# Nanobody substitutions against a YbaB/EbfC family protein

The target is a nucleoid-associated protein of the YbaB/EbfC family, from Chloroflexota.

Target sequence: MSRQKNKPNKLSKGAGGIKGKFKQIQQLKQMQEEMKKTRSALAKEVVTVVSSEGGVTIEITGDQRVENILISKEFFASVDAKSLEDVLVKSVNEAIEQSQSLAASRLEKLTSGLGLGLS

Starting nanobody, numbered sequentially rather than by an antibody scheme: QVQLVETGGGLVQTGGSLRLSCKASGRTFSLSAMGWFRQAPGKERDFVAKIRWARGETTYADSVKGRFTISRDNASNMVYLLMNNLKPEDTAVYYCAASRYYSPDYYDPSEWDYWGQGTQVTVSS

Folding the sequences together gives this model.
């Protein structure tokens, strides 16, 4: 039974070690805060997707919540249930893809502004 | 795909009012937002106001809050900008814009897909 283990808090090595670790912790916390802000903004951001024939419109948030599906009266009158289901599968998957693309774009801007802004 | 045409610009005295109109045509059902930007001589295009097409949520630049009102009429595909208490610094070319995206937090002109030709607003002292 070994009770004697290293105490990392007592292993500070000169002036640069503790200050270096503290600065890295501050930078990590700032990045976490900016990530949280970005995710919160994505939840409020909306993109619109329209099916190729124009009959189905979907609004989806940047965090992949569908907020609205509109099926035009003209399209609804011109299709049966199977055809509508097929169009909806395609349109929902396209909406998810557009939501993921929006999120990726916002994260790329965040990492570009934080990671490469200095020497 | 989407065409935007602004009307209603002109010359007005300080303290006066103007109402700008923007007619959208084409594939307007794909839009999430419409808005207004302005460009003064020698300056970059600045955000003025925007509206979420489906729900009518509005956002304004600080410099125009309380003086300008954006509104929409979905049935006619129109968006309006009512400008009250105009100042000489409001002199600019005003552009209607539309986007597949609506964002309450981002105002960058590069996020907007369609633009009108612009209408001149001149505010004399």
């Amino acid at each position: 039974m070994s009770r004697q283990k290293n105490k990392p808090n007592k292993l500070s090595k000169g002036a640069g070690g503790i200050k270096g670790k503290f600065k890295q912790i501050q930078q990590l916390k700032q990045m976490q805060e900016e990530m949280k802000k970005t995710r919160s903004a994505l939840a409020k951001e909306v993109v619109t997707v329209v099916s190729s024939e124009g009959g189905v419109t979907i609004e989806i948030t940047g965090d992949q919540r569908v907020e609205n599906i509109l099926i035009s009266k003209e399209f609804f009158a011109s299709v049966d249930a199977k055809s509508l289901e097929d169009v909806l599968v395609k349109s929902v998957n396209e909406a998810i893809e557009q939501s993921q693309s929006l999120a990726a774009s916002r994260l790329e801007k965040l990492t570009s502004g934080l990671g490469l802004g200095l020497s | 795909q989407v065409q935007l045409v602004e009307t209603g610009g002109g010359l007005v005295q300080t303290g006066g009012s103007l109402r700008l109109s923007c007619k959208a045509s084409g594939r307007t059902f794909s839009l999430s937002a419409m808005g207004w930007f302005r460009q003064a001589p020698g300056k970059e295009r600045d955000f003025v106001a925007k509206i979420r097409w489906a729900r009518g949520e509005t956002t304004y630049a600080d410099s125009v809050k309380g003086r300008f009102t954006i509104s929409r009429d979905n049935a006619s595909n129109m968006v309006y900008l009512l400008m009250n208490n105009l100042k000489p610094e409001d002199t600019a070319v005003y552009y209607c814009a539309a986007s597949r995206y609506y964002s309450p937090d981002y105002y960058d002109p590069s996020e907007w897909d369609y633009w009108g030709q612009g209408t001149q607003v001149t505010v004399s002292s």

All structures and binding changes described here are computed predictions, not measurements.

## 1. A33D

Annotation for the binder: A33D is predicted to make it bind the target far worse. A33, in CDR1, has no stable contact with the target, and with aspartate there the binder cannot be placed reliably. No lost contact explains this, though a larger, charged side chain may disturb the nanobody's own packing. The starting design remains the running best.

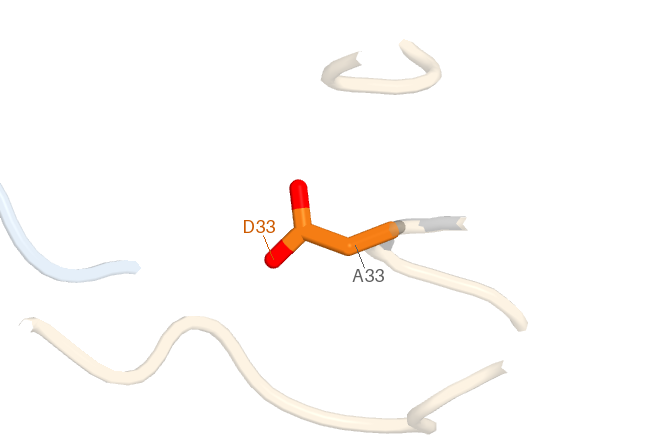
A33D overlaid on the earlier pose, with the old side chain gray and the new one orange; target residues, blue in close-ups, are too distant to appear. In every panel, a dashed line is a polar contact in that particular model; some don't hold up in repeat predictions, and the text doesn't count them.

## 2. R100T

The predicted call on R100T is that it sharply reduces binding. R100, in CDR3, only grazes target V46, V47, T48 and Q98, yet the threonine candidate yields no dependable complex. Such light contacts do not account for the loss. Perhaps a short, β-branched residue supports the loop's shape poorly. R100 stays.

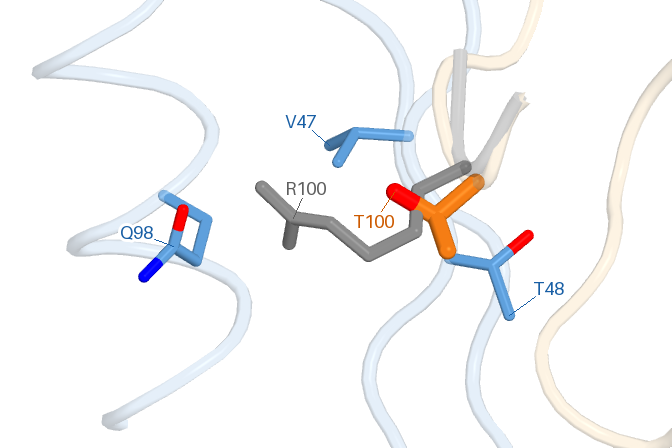
R100T overlaid on the earlier pose, with target V47, T48 and Q98.

## 3. Y106K

The modeled complex suggests that Y106K, versus the running best, greatly loosens binding. Y106, in CDR3, rests against target A41, E45 and R106, whereas lysine leaves the binder's placement uncertain. Losing the broad aromatic ring probably costs packing, and a positive charge near target R106 may add repulsion. The tyrosine is kept.

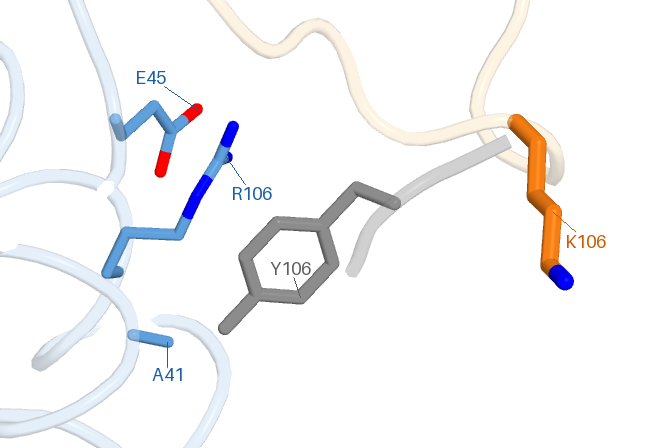
Y106K overlaid on the earlier pose, with target A41, E45 and R106.

## 4. Y102E

The Y102E candidate is set against the running best, and its computed binding is far inferior. Y102, in CDR3, forms a backbone-to-backbone hydrogen bond with target V46. With glutamate, no convincing bound arrangement emerges. Glutamate has the same backbone atoms, so the tyrosine side chain presumably contributes something of its own, perhaps by positioning the loop. The substitution is dropped.

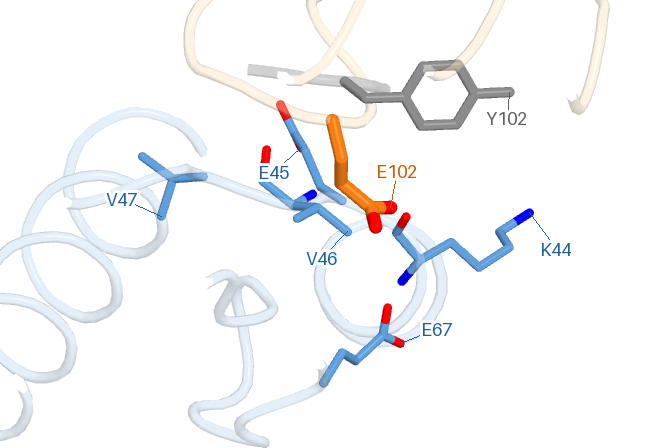
Y102E overlaid on the earlier pose, with target K44, E45, V46, V47 and E67.

## 5. S30G

It seems that S30G, placed in the running best, is favorable to predicted binding. S30, in CDR1, brushes target T48 and V50, and glycine brushes only T48. Elsewhere, binder Y106 gains a hydrogen bond to target E45 and loses its packing against target A41, while binder E111 loses its salt bridge to target R106.

Glycine permits backbone angles that serine disfavors, which may let the binder settle differently, although this mixed exchange of contacts offers no clear cause. S30G is carried forward.

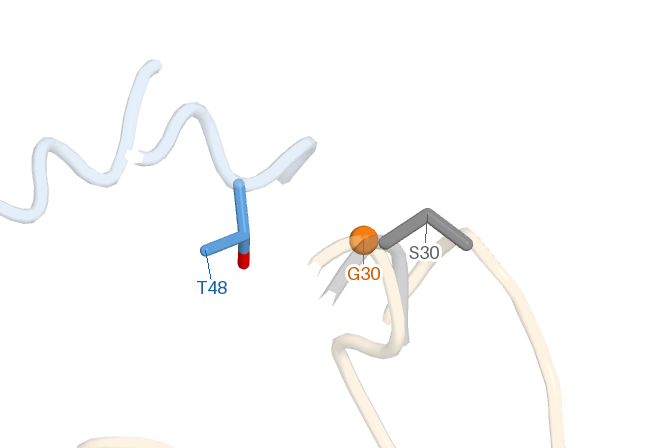
S30G with the old binder overlaid on the new pose, beside target T48.

## 6. S32A

Comment attached to S32A: it seems to hurt modeled binding. S32, in CDR1, hydrogen-bonds to both the backbone and the side chain of target T48, on a strand. Alanine lacks the hydroxyl and retains only a faint contact with that residue, so the missing hydrogen bonds are the likely cost. S32 stays.

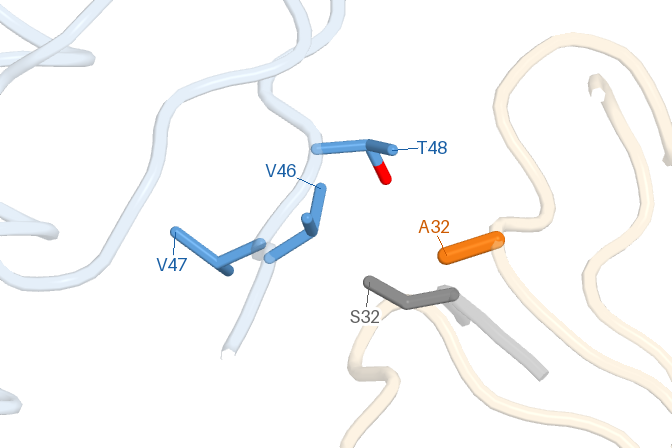
S32A beside target V46, V47 and T48.

## 7. Y106N

Y106N is annotated as making the binder's predicted hold on the target worse. In the running best, Y106 hydrogen-bonds to target E45 and R106 and also lies against E45. Asparagine makes no lasting target contact. Its amide can form hydrogen bonds, but it is probably too short to reach these partners. The running best is unchanged.

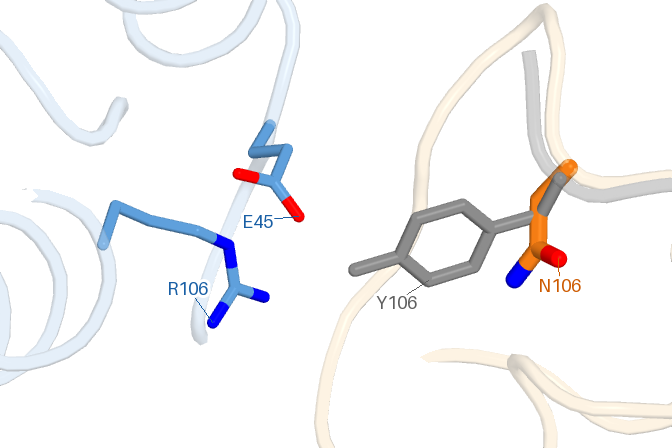
Y106N beside target E45 and R106.

## 8. S103G

For S103G, the predicted call is reduced binding. S103, in CDR3, sits against target E45, while glycine only skims target K44 and E45. Binder D105 loses its salt bridge to target K44, and binder E111 gains bridges to target R106 and K109. Those gains apparently fail to make up for a looser fit in the middle of CDR3. S103 is retained.

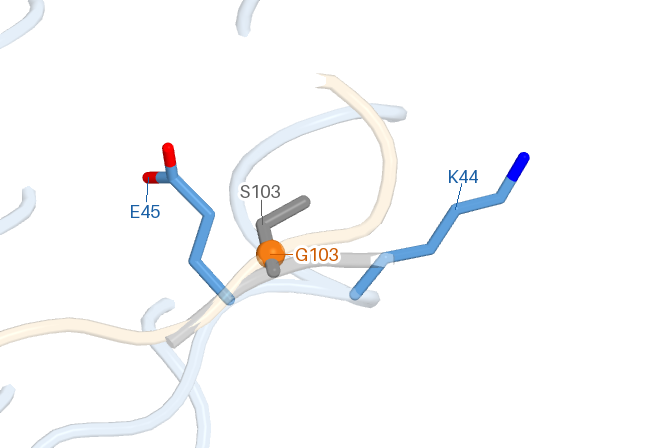
S103G beside target K44 and E45.

## 9. A54V

The modeled complex suggests that A54V tightens binding relative to the running best. A54, in CDR2, contacts target E59. Valine keeps that contact and also reaches target T57 and L70. Its extra methyl groups plausibly fill space over the strands, meeting the leucine and the nonpolar parts of the threonine and glutamate. A54V joins S30G in the running best.

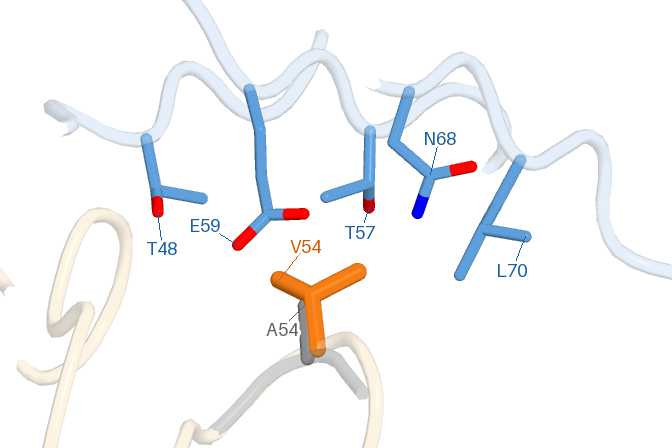
A54V beside target T48, T57, E59, N68 and L70.

## 10. R100L

Set against the running best, the R100L candidate is about equal in predicted binding. Arginine and leucine both make only glancing contact with target V46, V47 and T48. The positive charge therefore looks dispensable. Given the threonine result, this position may need a longer side chain without β-branching. With no clear gain, R100 stays.

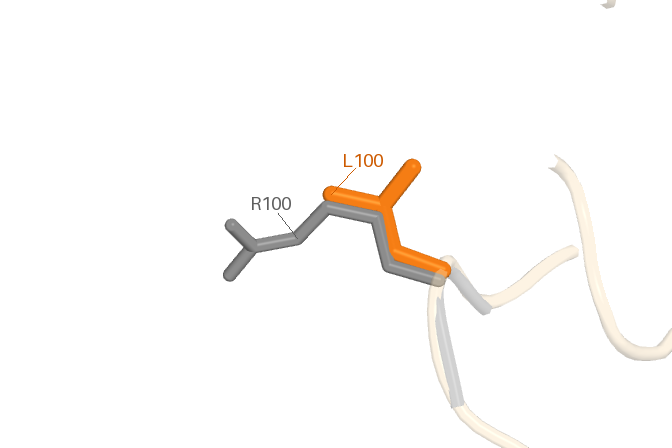
R100L, with no target residue near enough to be drawn.

## 11. Y106D

Placed in the running best, Y106D appears unfavorable to computed binding. The tyrosine's hydrogen bond to target E45 disappears, and aspartate finds no stable partner, although binder E111 gains a salt bridge to target K109. Positive, neutral and negative replacements have now all fared worse, suggesting that tyrosine's reach and ring matter more than any choice of charge. Y106 is kept.

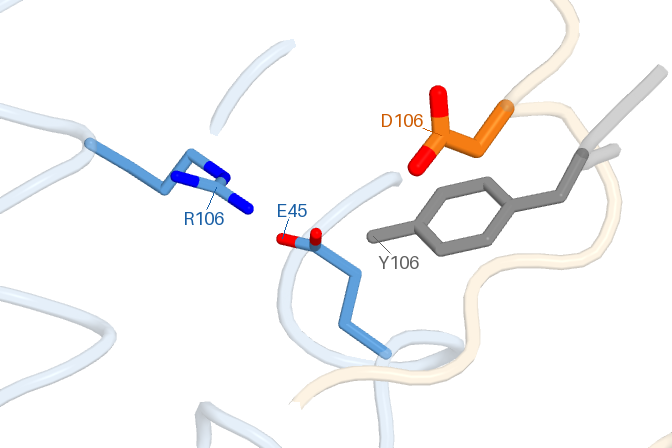
Y106D beside target E45 and R106.

## 12. R55V

Comment on R55V: it seems to help predicted binding. R55, in CDR2, leans on target N68, whereas valine only lightly meets target E59 and N68. The neighboring binder residue, V54, gains packing against target T48. The benefit may thus be indirect, with removal of a long, charged side chain letting V54 seat more fully. R55V is carried forward with S30G and A54V.

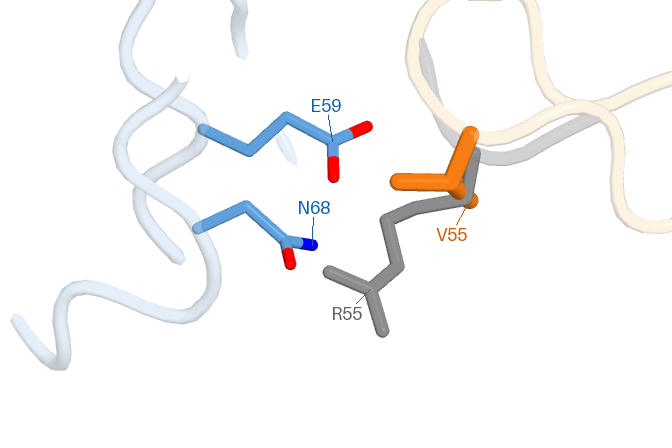
R55V beside target E59 and N68.

## 13. Y102F

Annotation for Y102F: the binder is expected to bind far worse. Phenylalanine preserves the main-chain hydrogen bond to target V46, so the contacts do not explain the drop. The only chemical difference is the tyrosine hydroxyl, which suggests that this group matters and that an aromatic ring alone is insufficient. Y102 stays.

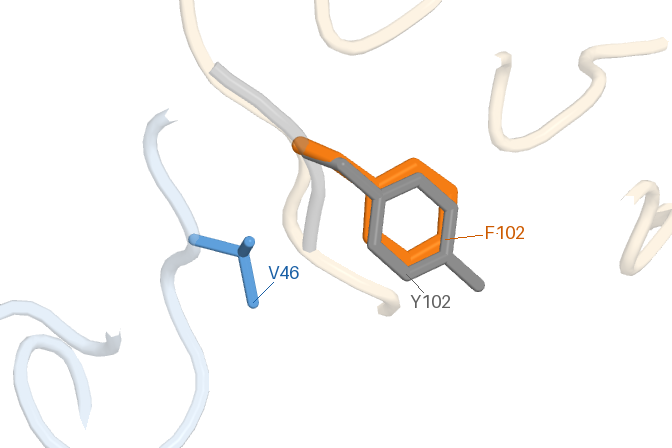
Y102F beside target V46.

## 14. R52Y

The predicted call for R52Y is a large reduction in binding. R52, in CDR2, forms salt bridges with target E59 and E67, and the tyrosine candidate has no trustworthy placement on the target. A neutral ring cannot supply the charge that pairs with these carboxylates, which is the likely reason. R52 is retained.

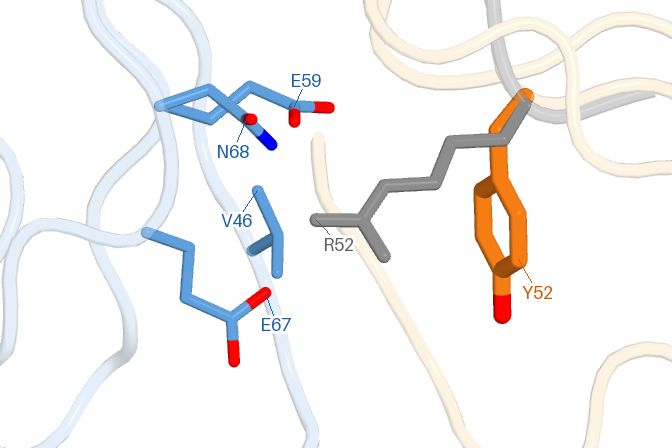
R52Y overlaid on the earlier pose, with target V46, E59, E67 and N68.

## 15. S103Y

Modeling suggests that S103Y, versus the running best, loosens binding greatly. Tyrosine lies against target E45, as serine does, but binder Y106 loses its packing there and binder V54 loses its packing against target T48. The bulky ring may crowd CDR3 and shift the binder. Together with the glycine result, this points to a narrow size preference. S103 stays.

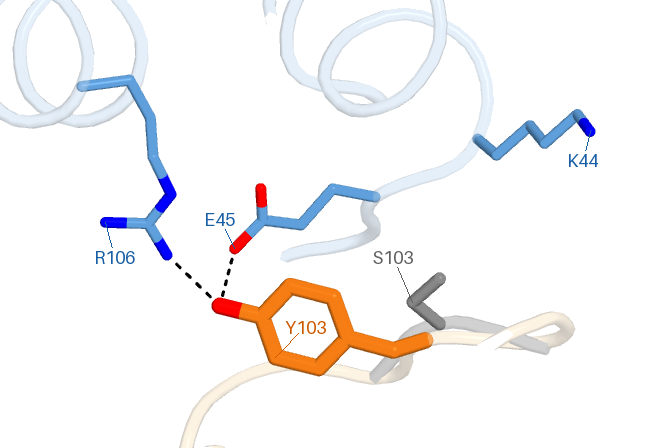
S103Y beside target K44, E45 and R106.

## 16. Y102M

The Y102M candidate is compared with the running best, and its predicted binding is far inferior. Tyrosine pairs its backbone with that of target V46, while methionine gives no reliable complex. Charged, aromatic and flexible nonpolar replacements all do much worse here, suggesting a need for the ring and hydroxyl together. The running best stands.

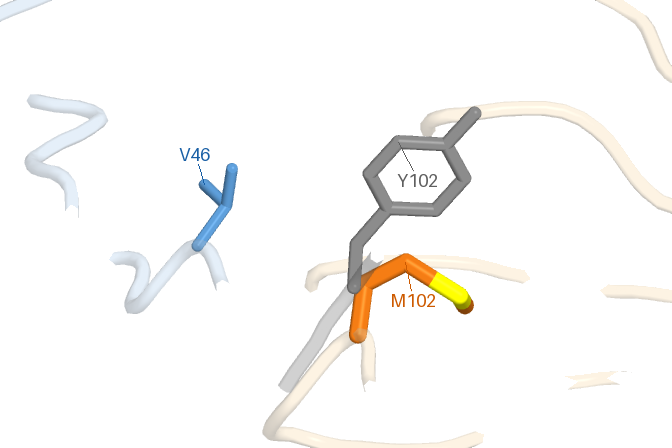
Y102M overlaid on the earlier pose, with target V46.

## The final design

The overall best carries S30G, A54V and R55V. It is predicted to bind far better than the starting nanobody, and its interface is modeled with confidence.

Final sequence: QVQLVETGGGLVQTGGSLRLSCKASGRTFGLSAMGWFRQAPGKERDFVAKIRWVVGETTYADSVKGRFTISRDNASNMVYLLMNNLKPEDTAVYYCAASRYYSPDYYDPSEWDYWGQGTQVTVSS

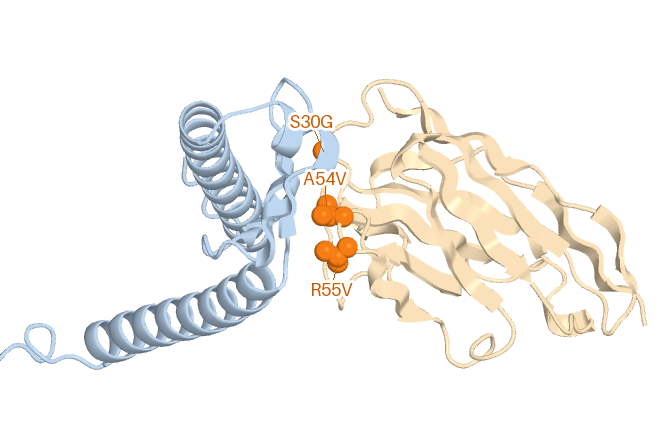
The whole final complex, with the target pale blue, the binder pale orange and the side chains that differ from the start as orange spheres.

## What this target wants from a binder

The predictions favor polar anchors on the target's strands, with compact nonpolar packing beside them. Binder R52 supplies a positive charge for target E59 and E67, and binder S32 offers a small hydroxyl to target T48. Valine at binder position 54 covers target T48, T57, E59 and L70. Glycine at 30 and valine at 55 are also favored, probably indirectly, since both hardly contact the target.

In CDR3, the predictions favor tyrosine at 102, whose backbone pairs with target V46, along with a small serine at 103 and a tyrosine at 106, both against target E45. Binder Y101 rests on target V47 and L102, while binder P104 and D105 meet target K44 through packing and a salt bridge, respectively. Alternatives at these three positions are untested.

The changes to avoid, by these predictions, are aspartate at binder position 33, threonine at 100 (where leucine is tolerated), and either glycine or a bulky ring at 103. The predictions also argue against removing the binder's S32 hydroxyl or R52 charge, and against replacing Y106 or Y102, the latter even with phenylalanine.